The binder, an antibody Fv, covered a surface of the bacterial sulfur carrier protein ThiS made of hydrophobic strand residues, loops rich in lysine and arginine, and the C-terminal tail with its two closing glycines.

ThiS sequence: MKILLNNRSEFFDADCLTISEIMESKSFKFRMLVVRLNDKLVKKEDYDTTPVKEGDDLKIIHLVSGG

Starting Fv: VH: EVQLLESGGGLEQPGGSLRLSCVVSGFYPDLQTANWVRQAPGKGLEWVAIILLLINEKYHADSVKGRFTISRDDSKNTLFLQMNNLRAEDTAVYYCTTGIPPSDSDIKVFWGQGTLVTVSS VL: DIVMTQSPLSLPVSPGEPASISCRSTQSLLDDGYNYLDWYLQKPGQSPQLLIYLASKRASGVPDRFSGSGSGTYFTLKISRVEAEDFGVYYCVQIHNFRSTFGQGTKLEIK

In silico complex, binder last:
């Protein structure tokens, strides 16, 4: 499938992945406070069960504040 | 390397305005957030504002809310802090800061050298 | 807002001695198995530099004499043997939400 991930086109060799599976594939394991799928907030408890499909717009925002 | 350079600081009177700039240069693949942080002379660090670059959402400290506004250039190379209705307690060195979240490596955080704002009668 | 309280505010130490700095938050910083607390060092005349992120992880290039520990509301930064380049002001900061807050700072200074 081909999606927008943080405004960049990304290819995944699967028809569908959960948000958690995408995070693991990209090694996004730290400082993930905001996830939006097609402009809708996804809560942390839903990361393991929310499917991402062809053409979806996924934003995973890490807080990398210098404090 | 990402490099940050603040400018626009100076001397201003209470009630006045200044616009701070932070020019982002170098290679930066995945900047997601940016902050302004200030430090009054001889004092500690105080967070001022954050922008979530991917969605253009902005948050400000209560001490500056309604007076300061974080923003960015449409070219996405420059951050701004518009500072209105300045007060003596706004006197500080202002830093911009950002970071690159890890994909395969450690987090990287970048700070500018700071720009001094002095608010005095 | 989450208030961060550091102790001590001043820590005189001789080179070669250990140092320990604590940081307490008014709310838990633990979320999804991670503690959203960072430690910074500001050397005289310099911008702050990241030392420890997520309470216990050393940033790239940070020597292993620095270690962070703690969970929830209480955190500790330890330096096993203080070196000359370690003097300056140490800050904890929470990044549990978009409204980051710093501790007051701990000045590590030559005894």

All structures and binding effects here were predicted, not measured, and may be mistaken. Numbering is sequential along each chain. Antibody residues are marked VH or VL, and unmarked residues belong to ThiS.

## Variant 1

With VH T33S and VL Y53W, predicted binding was about unchanged. VH Thr33 had only grazed the stretch from Ile61 to Val64, and serine was similarly peripheral. In the framework, VL Tyr53 had brushed Arg31, while tryptophan found no lasting partner. Neither original side chain seemed to contribute much, and the starting design remained the running best.

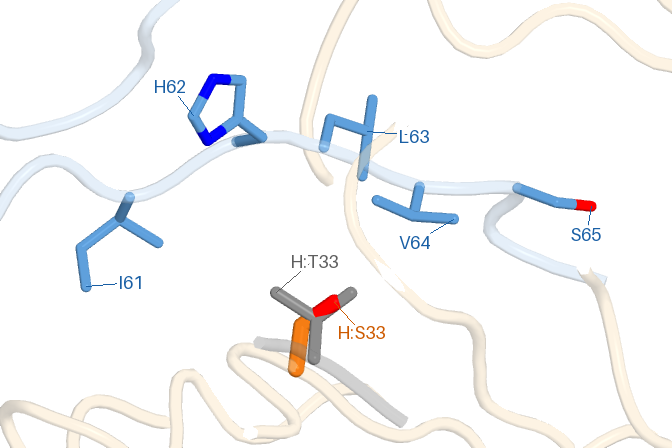
VH T33S beside ThiS Ile61 to Ser65, with the old side chain gray, the new one orange and the target residues blue. These views use one predicted model apiece and draw its polar contacts as dashes; the text follows the consensus of the predictions, so the two can differ.

## Variant 2

The pair VH Q32E and VL V93N was predicted to bind better and became the running best. In CDR-H1, VH Glu32 kept the glutamine's packing against Ile61 and its hydrogen bonds to His62. In CDR-L3, VL Val93 had scarcely reached Gly67, whereas asparagine lay against Gly66 and hydrogen-bonded to its backbone. An amide plausibly suited the exposed peptide groups of the tail, though either mutation could have contributed.

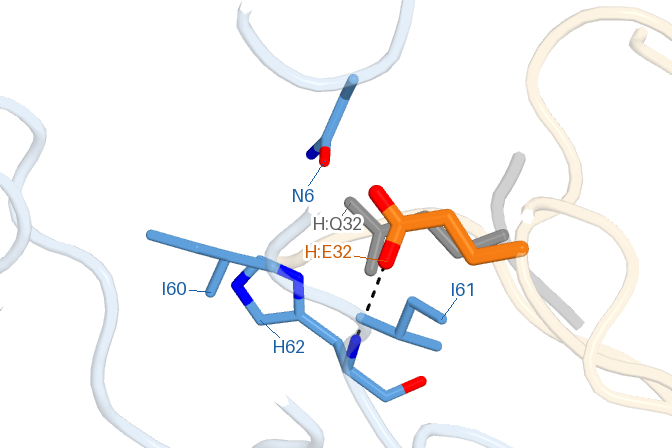
VH Q32E with Asn6, Ile60, Ile61 and His62 of ThiS.

## Variant 3

Combining VH I100W, VH P101T and VL H96M gave a variant inferior by the score. In CDR-H3, threonine traded the contact between VH Pro101 and His62 for one with Arg31, and neighboring VH Pro102 also left His62. The proline may have helped shape this loop. VH Trp100 and VL Met96 only skimmed Val64 and Met32, respectively, as their predecessors had.

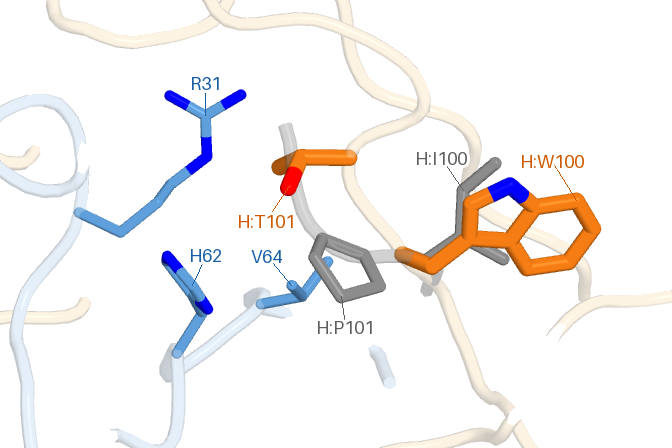
VH P101T and VH I100W near Arg31, His62 and Val64.

## Variant 4

VH L54F, VL I95K and VL S100I together weakened predicted binding. VH Phe54 in CDR-H2 met Asn6 and Ile61, just as leucine had. In CDR-L3, VL Lys95 exchanged packing against Arg31 for a hydrogen bond to the Ser65 backbone, and VL Ile100 settled against Gly67 while VH Trp47 lost it. Placing a lysine near an arginine may have cost more than the new bond returned.

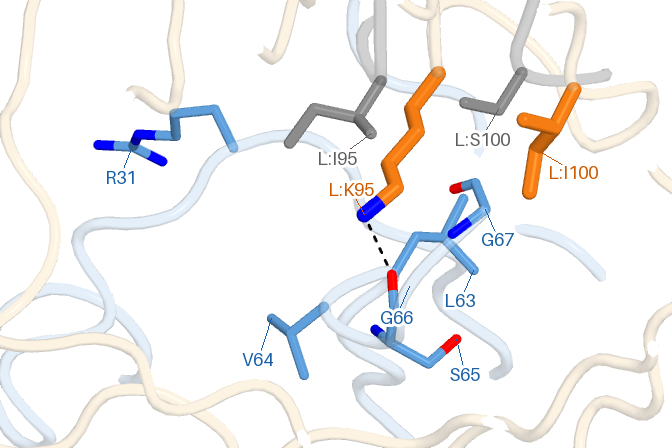
VL I95K and VL S100I with Arg31 and the tail from Leu63 to Gly67.

## Variant 5

The variant carrying VH T97E and VL S100R was predicted to bind far worse. Both small residues had been at the margin of the tail, and both longer replacements reached Gly66, the glutamate bonding to its backbone. However, VH Asn35 lost its bond to Ser65, and both it and VH Trp47 came off Gly67. I suspect that two bulky, charged groups were poorly accommodated around the tail, despite their new contacts.

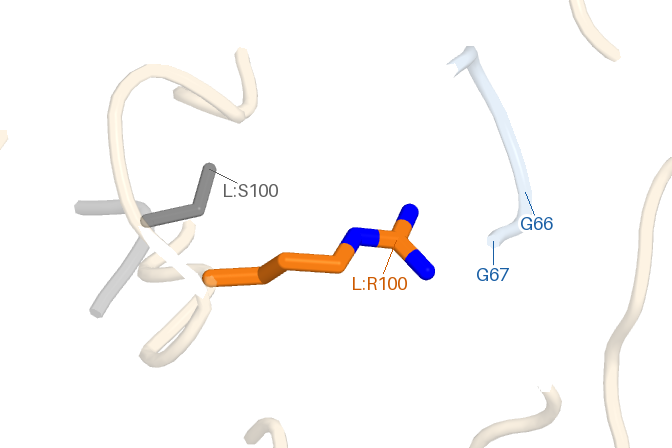
VL S100R next to Gly66 and Gly67.

## Variant 6

VH P101S, VH S105A and VL N93S proved inferior by the score. Each removed a contact: VH Ser101 lacked the proline's packing with His62, VH Ala105 no longer met Phe30, and VL Ser93 lost the asparagine's hold on Gly66. Serine was probably too short to reach that backbone. VH Thr97 picked up a bond to Gly66, apparently without making up the difference.

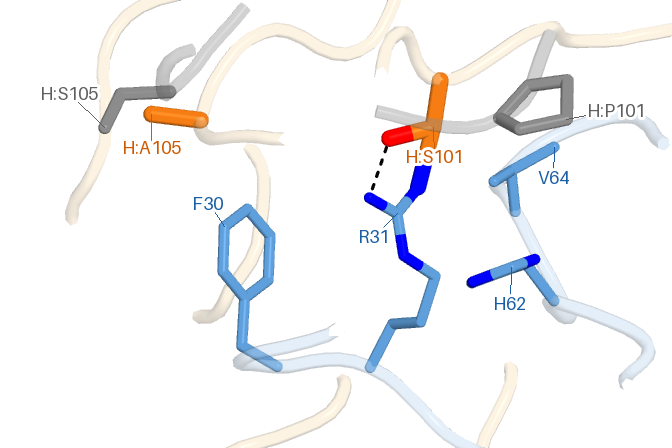
VH P101S and VH S105A with Phe30, Arg31, His62 and Val64.

## Variant 7

Worse binding was predicted for VH P102R with VL D31G and VL N93R. VH Pro102 had rested against Phe30, Arg31 and His62, and arginine held none of them. Glycine in CDR-L1 erased the salt bridge from VL Asp31 to Lys44, along with its Met32 contact. VL Arg93 bonded to the backbone of Gly67 instead of Gly66. Any of these changes could have mattered, and variant 2 remained the running best.

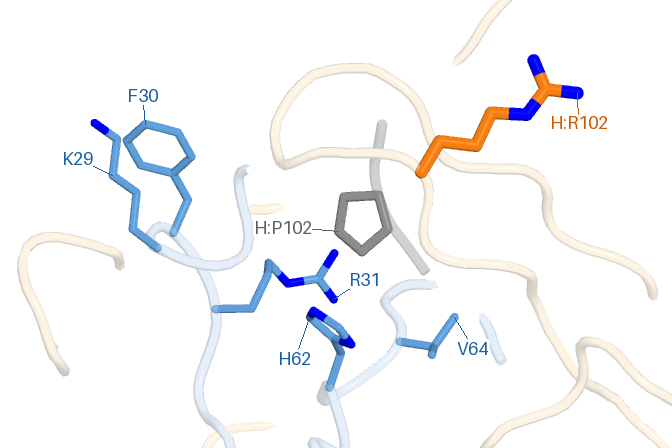
VH P102R with Lys29, Phe30, Arg31, His62 and Val64.

## Variant 8

VH P102L, VL D31Y and VL N97L were together predicted to bind far better, giving a new running best. VH Leu102 kept only a glancing contact with Phe30. VL Tyr31 lay against Lys43, giving up the aspartate's salt bridge to Lys44, and VL Leu97 reached Val34 where asparagine had merely brushed Leu63.

The whole pose shifted as well: VH Glu32 left Ile61 and packed against His62, and VH Asn35 bonded to the Gly66 backbone instead of Ser65. Leucine is a natural partner for a strand valine, but the gain may have belonged to the new arrangement as a whole.

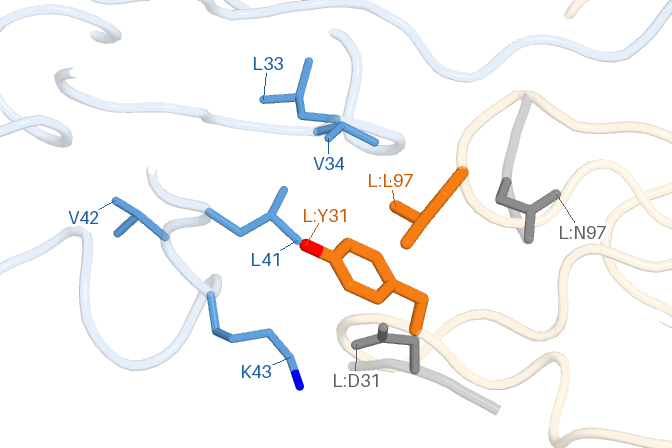
VL D31Y and VL N97L near Val34, Leu41 and Lys43, with the old binder laid onto the new pose.

## Variant 9

Pairing VH D30N with the reversion VL N93V made the design far inferior by the score. VH residue 30 had no stable target contact in either form, and VL residue 93 only grazed Gly67 before and after. Elsewhere, VL Tyr40 lost its bond to the Gly66 backbone, and VL Ile95 moved from Leu63 to Ser65. VL Asn93 may have supported its neighbors, but the direct contacts did not explain so large a drop.

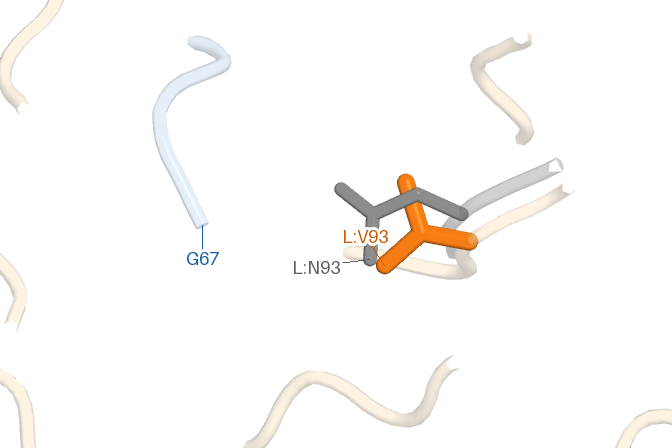
VL N93V beside Gly67.

## Variant 10

VH L31I, VH I100V and VL I95Y yielded a variant superior by the score, and all three were carried forward. VL Ile95 had touched Leu63 alone, while tyrosine extended along Leu63, Val64 and Ser65 and hydrogen-bonded to the serine. VH Ile31 stayed off the target, and VH Val100 remained at the fringe of Val64. The tyrosine thus seemed the likeliest contributor, offering a ring and a hydroxyl to a partly hydrophobic, partly polar segment, although it was not tested alone.

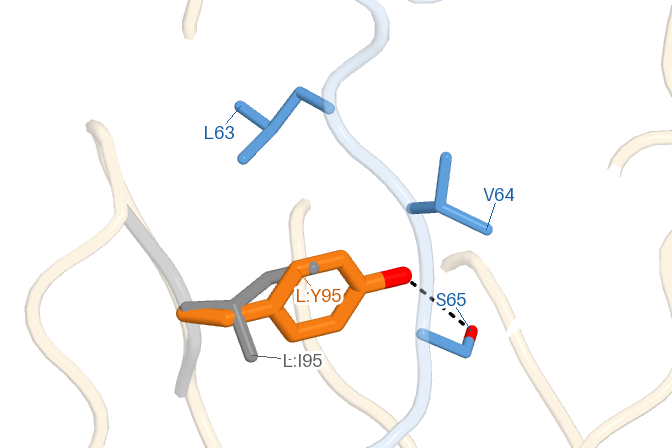
VL I95Y alongside Leu63, Val64 and Ser65.

## Variant 11

Three CDR-H3 mutations, VH T97N, V100A and I107M, were predicted to worsen binding. The first two positions remained marginal to the interface. VH Ile107 had bridged Phe30 and Val64, whereas methionine met Val64 and Ser65. Main-chain hydrogen bonds from VH Gly99 to Ser65 and from VH Asp104 to Arg31 also disappeared, suggesting a less well seated loop.

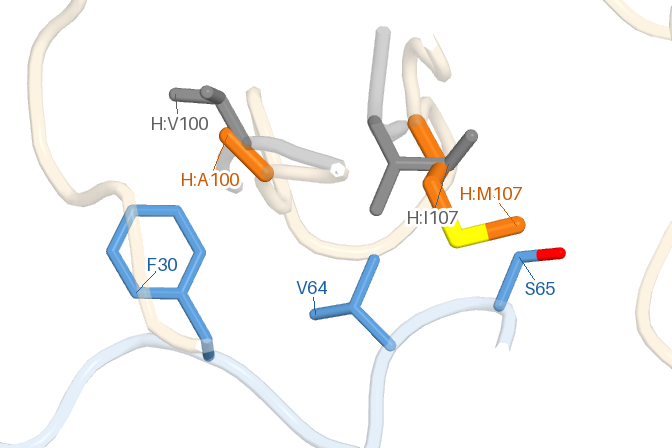
VH I107M and VH V100A with Phe30, Val64 and Ser65.

## Variant 12

By the score, VH P101Q with VL Y95L was inferior to the running best. VH Gln101 kept Phe30 and His62, even adding a hydrogen bond to the histidine, but lost Val64. VL Leu95 retained only Leu63 of the tyrosine's partners and had no hydroxyl for Ser65. Poorer coverage of the tail probably outweighed the added bond.

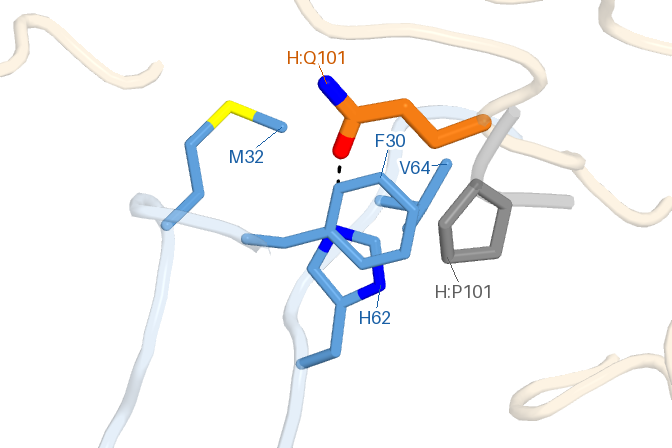
VH P101Q among Phe30, Met32, His62 and Val64.

## Variant 13

Far worse binding was predicted for VL D32W with VL Y95V. VL Asp32 had sat against Lys43 and Lys44 and bonded to the Lys44 backbone. Tryptophan added Leu41 but gave up that bond, as well as a negative charge beside the lysines. VL Val95 hardly reached Leu63, let alone Val64 and Ser65, and VL Leu97 came away from Val34. Both the basic patch and the tail appeared less well served.

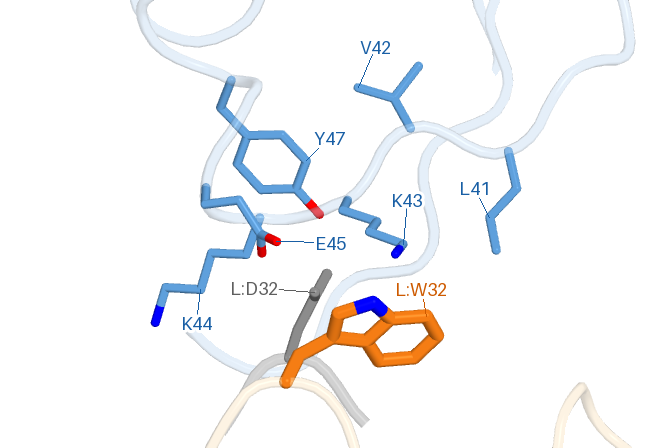
VL D32W beside Leu41 to Glu45 and Tyr47.

## Variant 14

The combination of VH E32Q, VH G99L and VL Y95L was far inferior by the score. VH Gln32 lost the hydrogen bond to His62, and VH Leu99 packed against Ser65 in place of the glycine's main-chain bond. VL Leu95 touched Leu63, Ser65 and Gly66 but lacked the tyrosine's hydrogen bond. Gly67 separated from VH Asn35, VH Val37 and VH Trp47, as though a side chain at VH position 99 had pushed the tail aside.

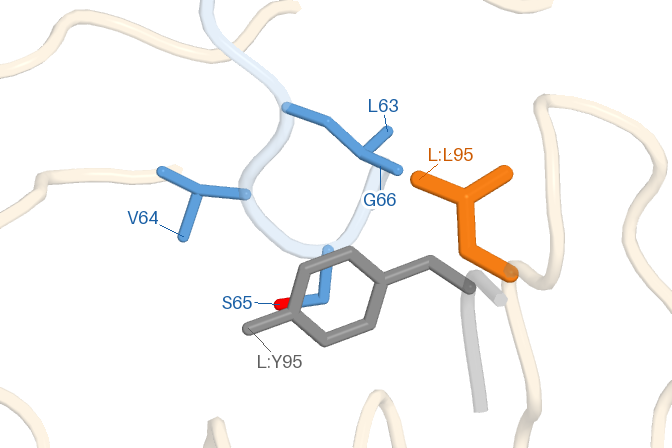
VL Y95L with the tail from Leu63 to Gly66.

## Variant 15

With VH T97V, VL D32E and VL Y36D, the Fv was predicted to bind far worse. VH Val97 made closer contact with Gly66, and VL Glu32 reproduced the aspartate's interactions with Lys43 and Lys44. The clearest loss was in CDR-L1, where VL Tyr36 had covered Met32 and Leu63 and aspartate scarcely reached either. A short, charged side chain was probably a poor match for that hydrophobic pair. VL Tyr40 also lost its bond to Gly66.

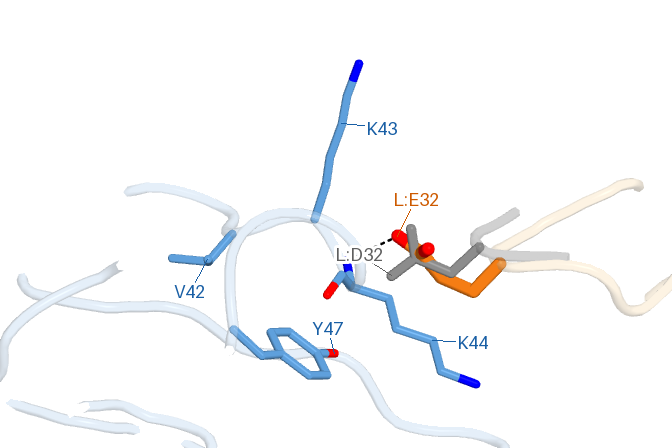
VL D32E near Val42, Lys43, Lys44 and Tyr47.

## Variant 16

VH E32D and VH L54I came out roughly level by the score, so the running best was kept. VH Asp32 preserved the glutamate's packing and hydrogen bond with His62, suggesting that either acid could serve. VH Ile54 met Asn6 more fully than leucine had, while VH Pro101 lost His62.

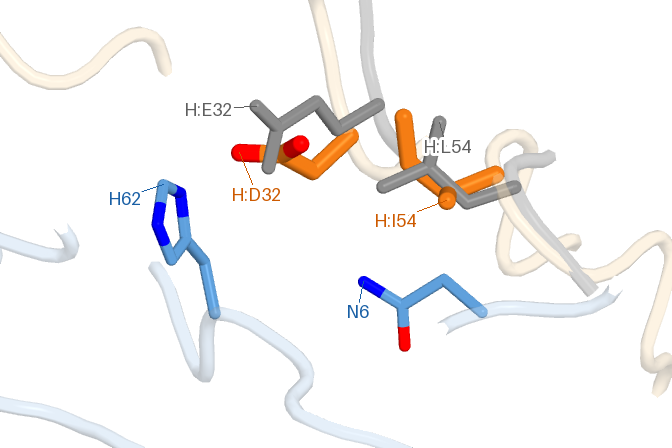
VH E32D and VH L54I with Asn6 and His62.

## Variant 17

The reversions VL Y95I and VL L97N left a design predicted to bind far worse. VL Ile95 touched only Val64, losing Leu63 and the bond to Ser65, and VL Asn97 did not maintain the leucine's contact with Val34. VH Trp47 also left Gly67. The result fitted the idea that CDR-L3 needed to cover both strand and tail.

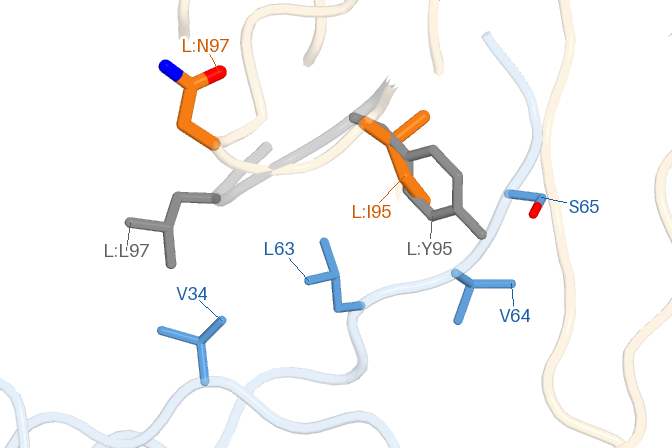
VL Y95I and VL L97N with Val34, Leu63, Val64 and Ser65.

## The overall best design

Variant 10 was the best overall and was predicted to bind far better than the start, with a confidently modeled interface. It carried VH L31I, Q32E, I100V and P102L, together with VL D31Y, V93N, I95Y and N97L.

Final Fv: VH: EVQLLESGGGLEQPGGSLRLSCVVSGFYPDIETANWVRQAPGKGLEWVAIILLLINEKYHADSVKGRFTISRDDSKNTLFLQMNNLRAEDTAVYYCTTGVPLSDSDIKVFWGQGTLVTVSS VL: DIVMTQSPLSLPVSPGEPASISCRSTQSLLYDGYNYLDWYLQKPGQSPQLLIYLASKRASGVPDRFSGSGSGTYFTLKISRVEAEDFGVYYCNQYHLFRSTFGQGTKLEIK

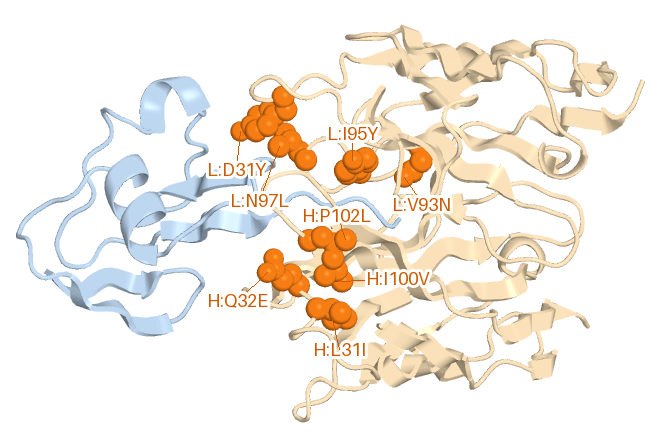
The final complex, with ThiS pale blue, the Fv pale orange and the side chains that differ from the start as orange spheres.

## What ThiS wants from a binder

Because mutations always came in groups, preferences at single positions remain inferences. Above all, the predictions favored a close fit around the tail from Leu63 to Gly67. VL Tyr95 supplied an aromatic surface and a hydroxyl, and every variant that replaced it with an aliphatic residue fared worse. VH Gly99, VH Asn35, VL Tyr40 and VL Ser100 bonded to the tail's backbone, while VH Val37, VH Trp47 and VL Phe102 enclosed Gly67. Asparagine was favored at VL 93, even with little direct contact in the final pose.

Around the tail, the predictions favored hydrophobic cover: VL Leu97 on Val34, VL Tyr36 on Met32 and Leu63, and VH Pro101 and VH Ile107 on Phe30 and Val64. Acidic side chains suited the polar rim, with VH 32 facing His62 and VL 32 facing Lys43 and Lys44. VH Glu57 and VH Asp104, neither of which was varied, formed salt bridges with Arg36 and Arg31.

The predictions argued against long, charged residues beside the terminal glycines, bulk at VH 99, and replacing the hydrophobic cover with small polar groups. A new hydrogen bond seldom appeared to repay the loss of packing around the tail.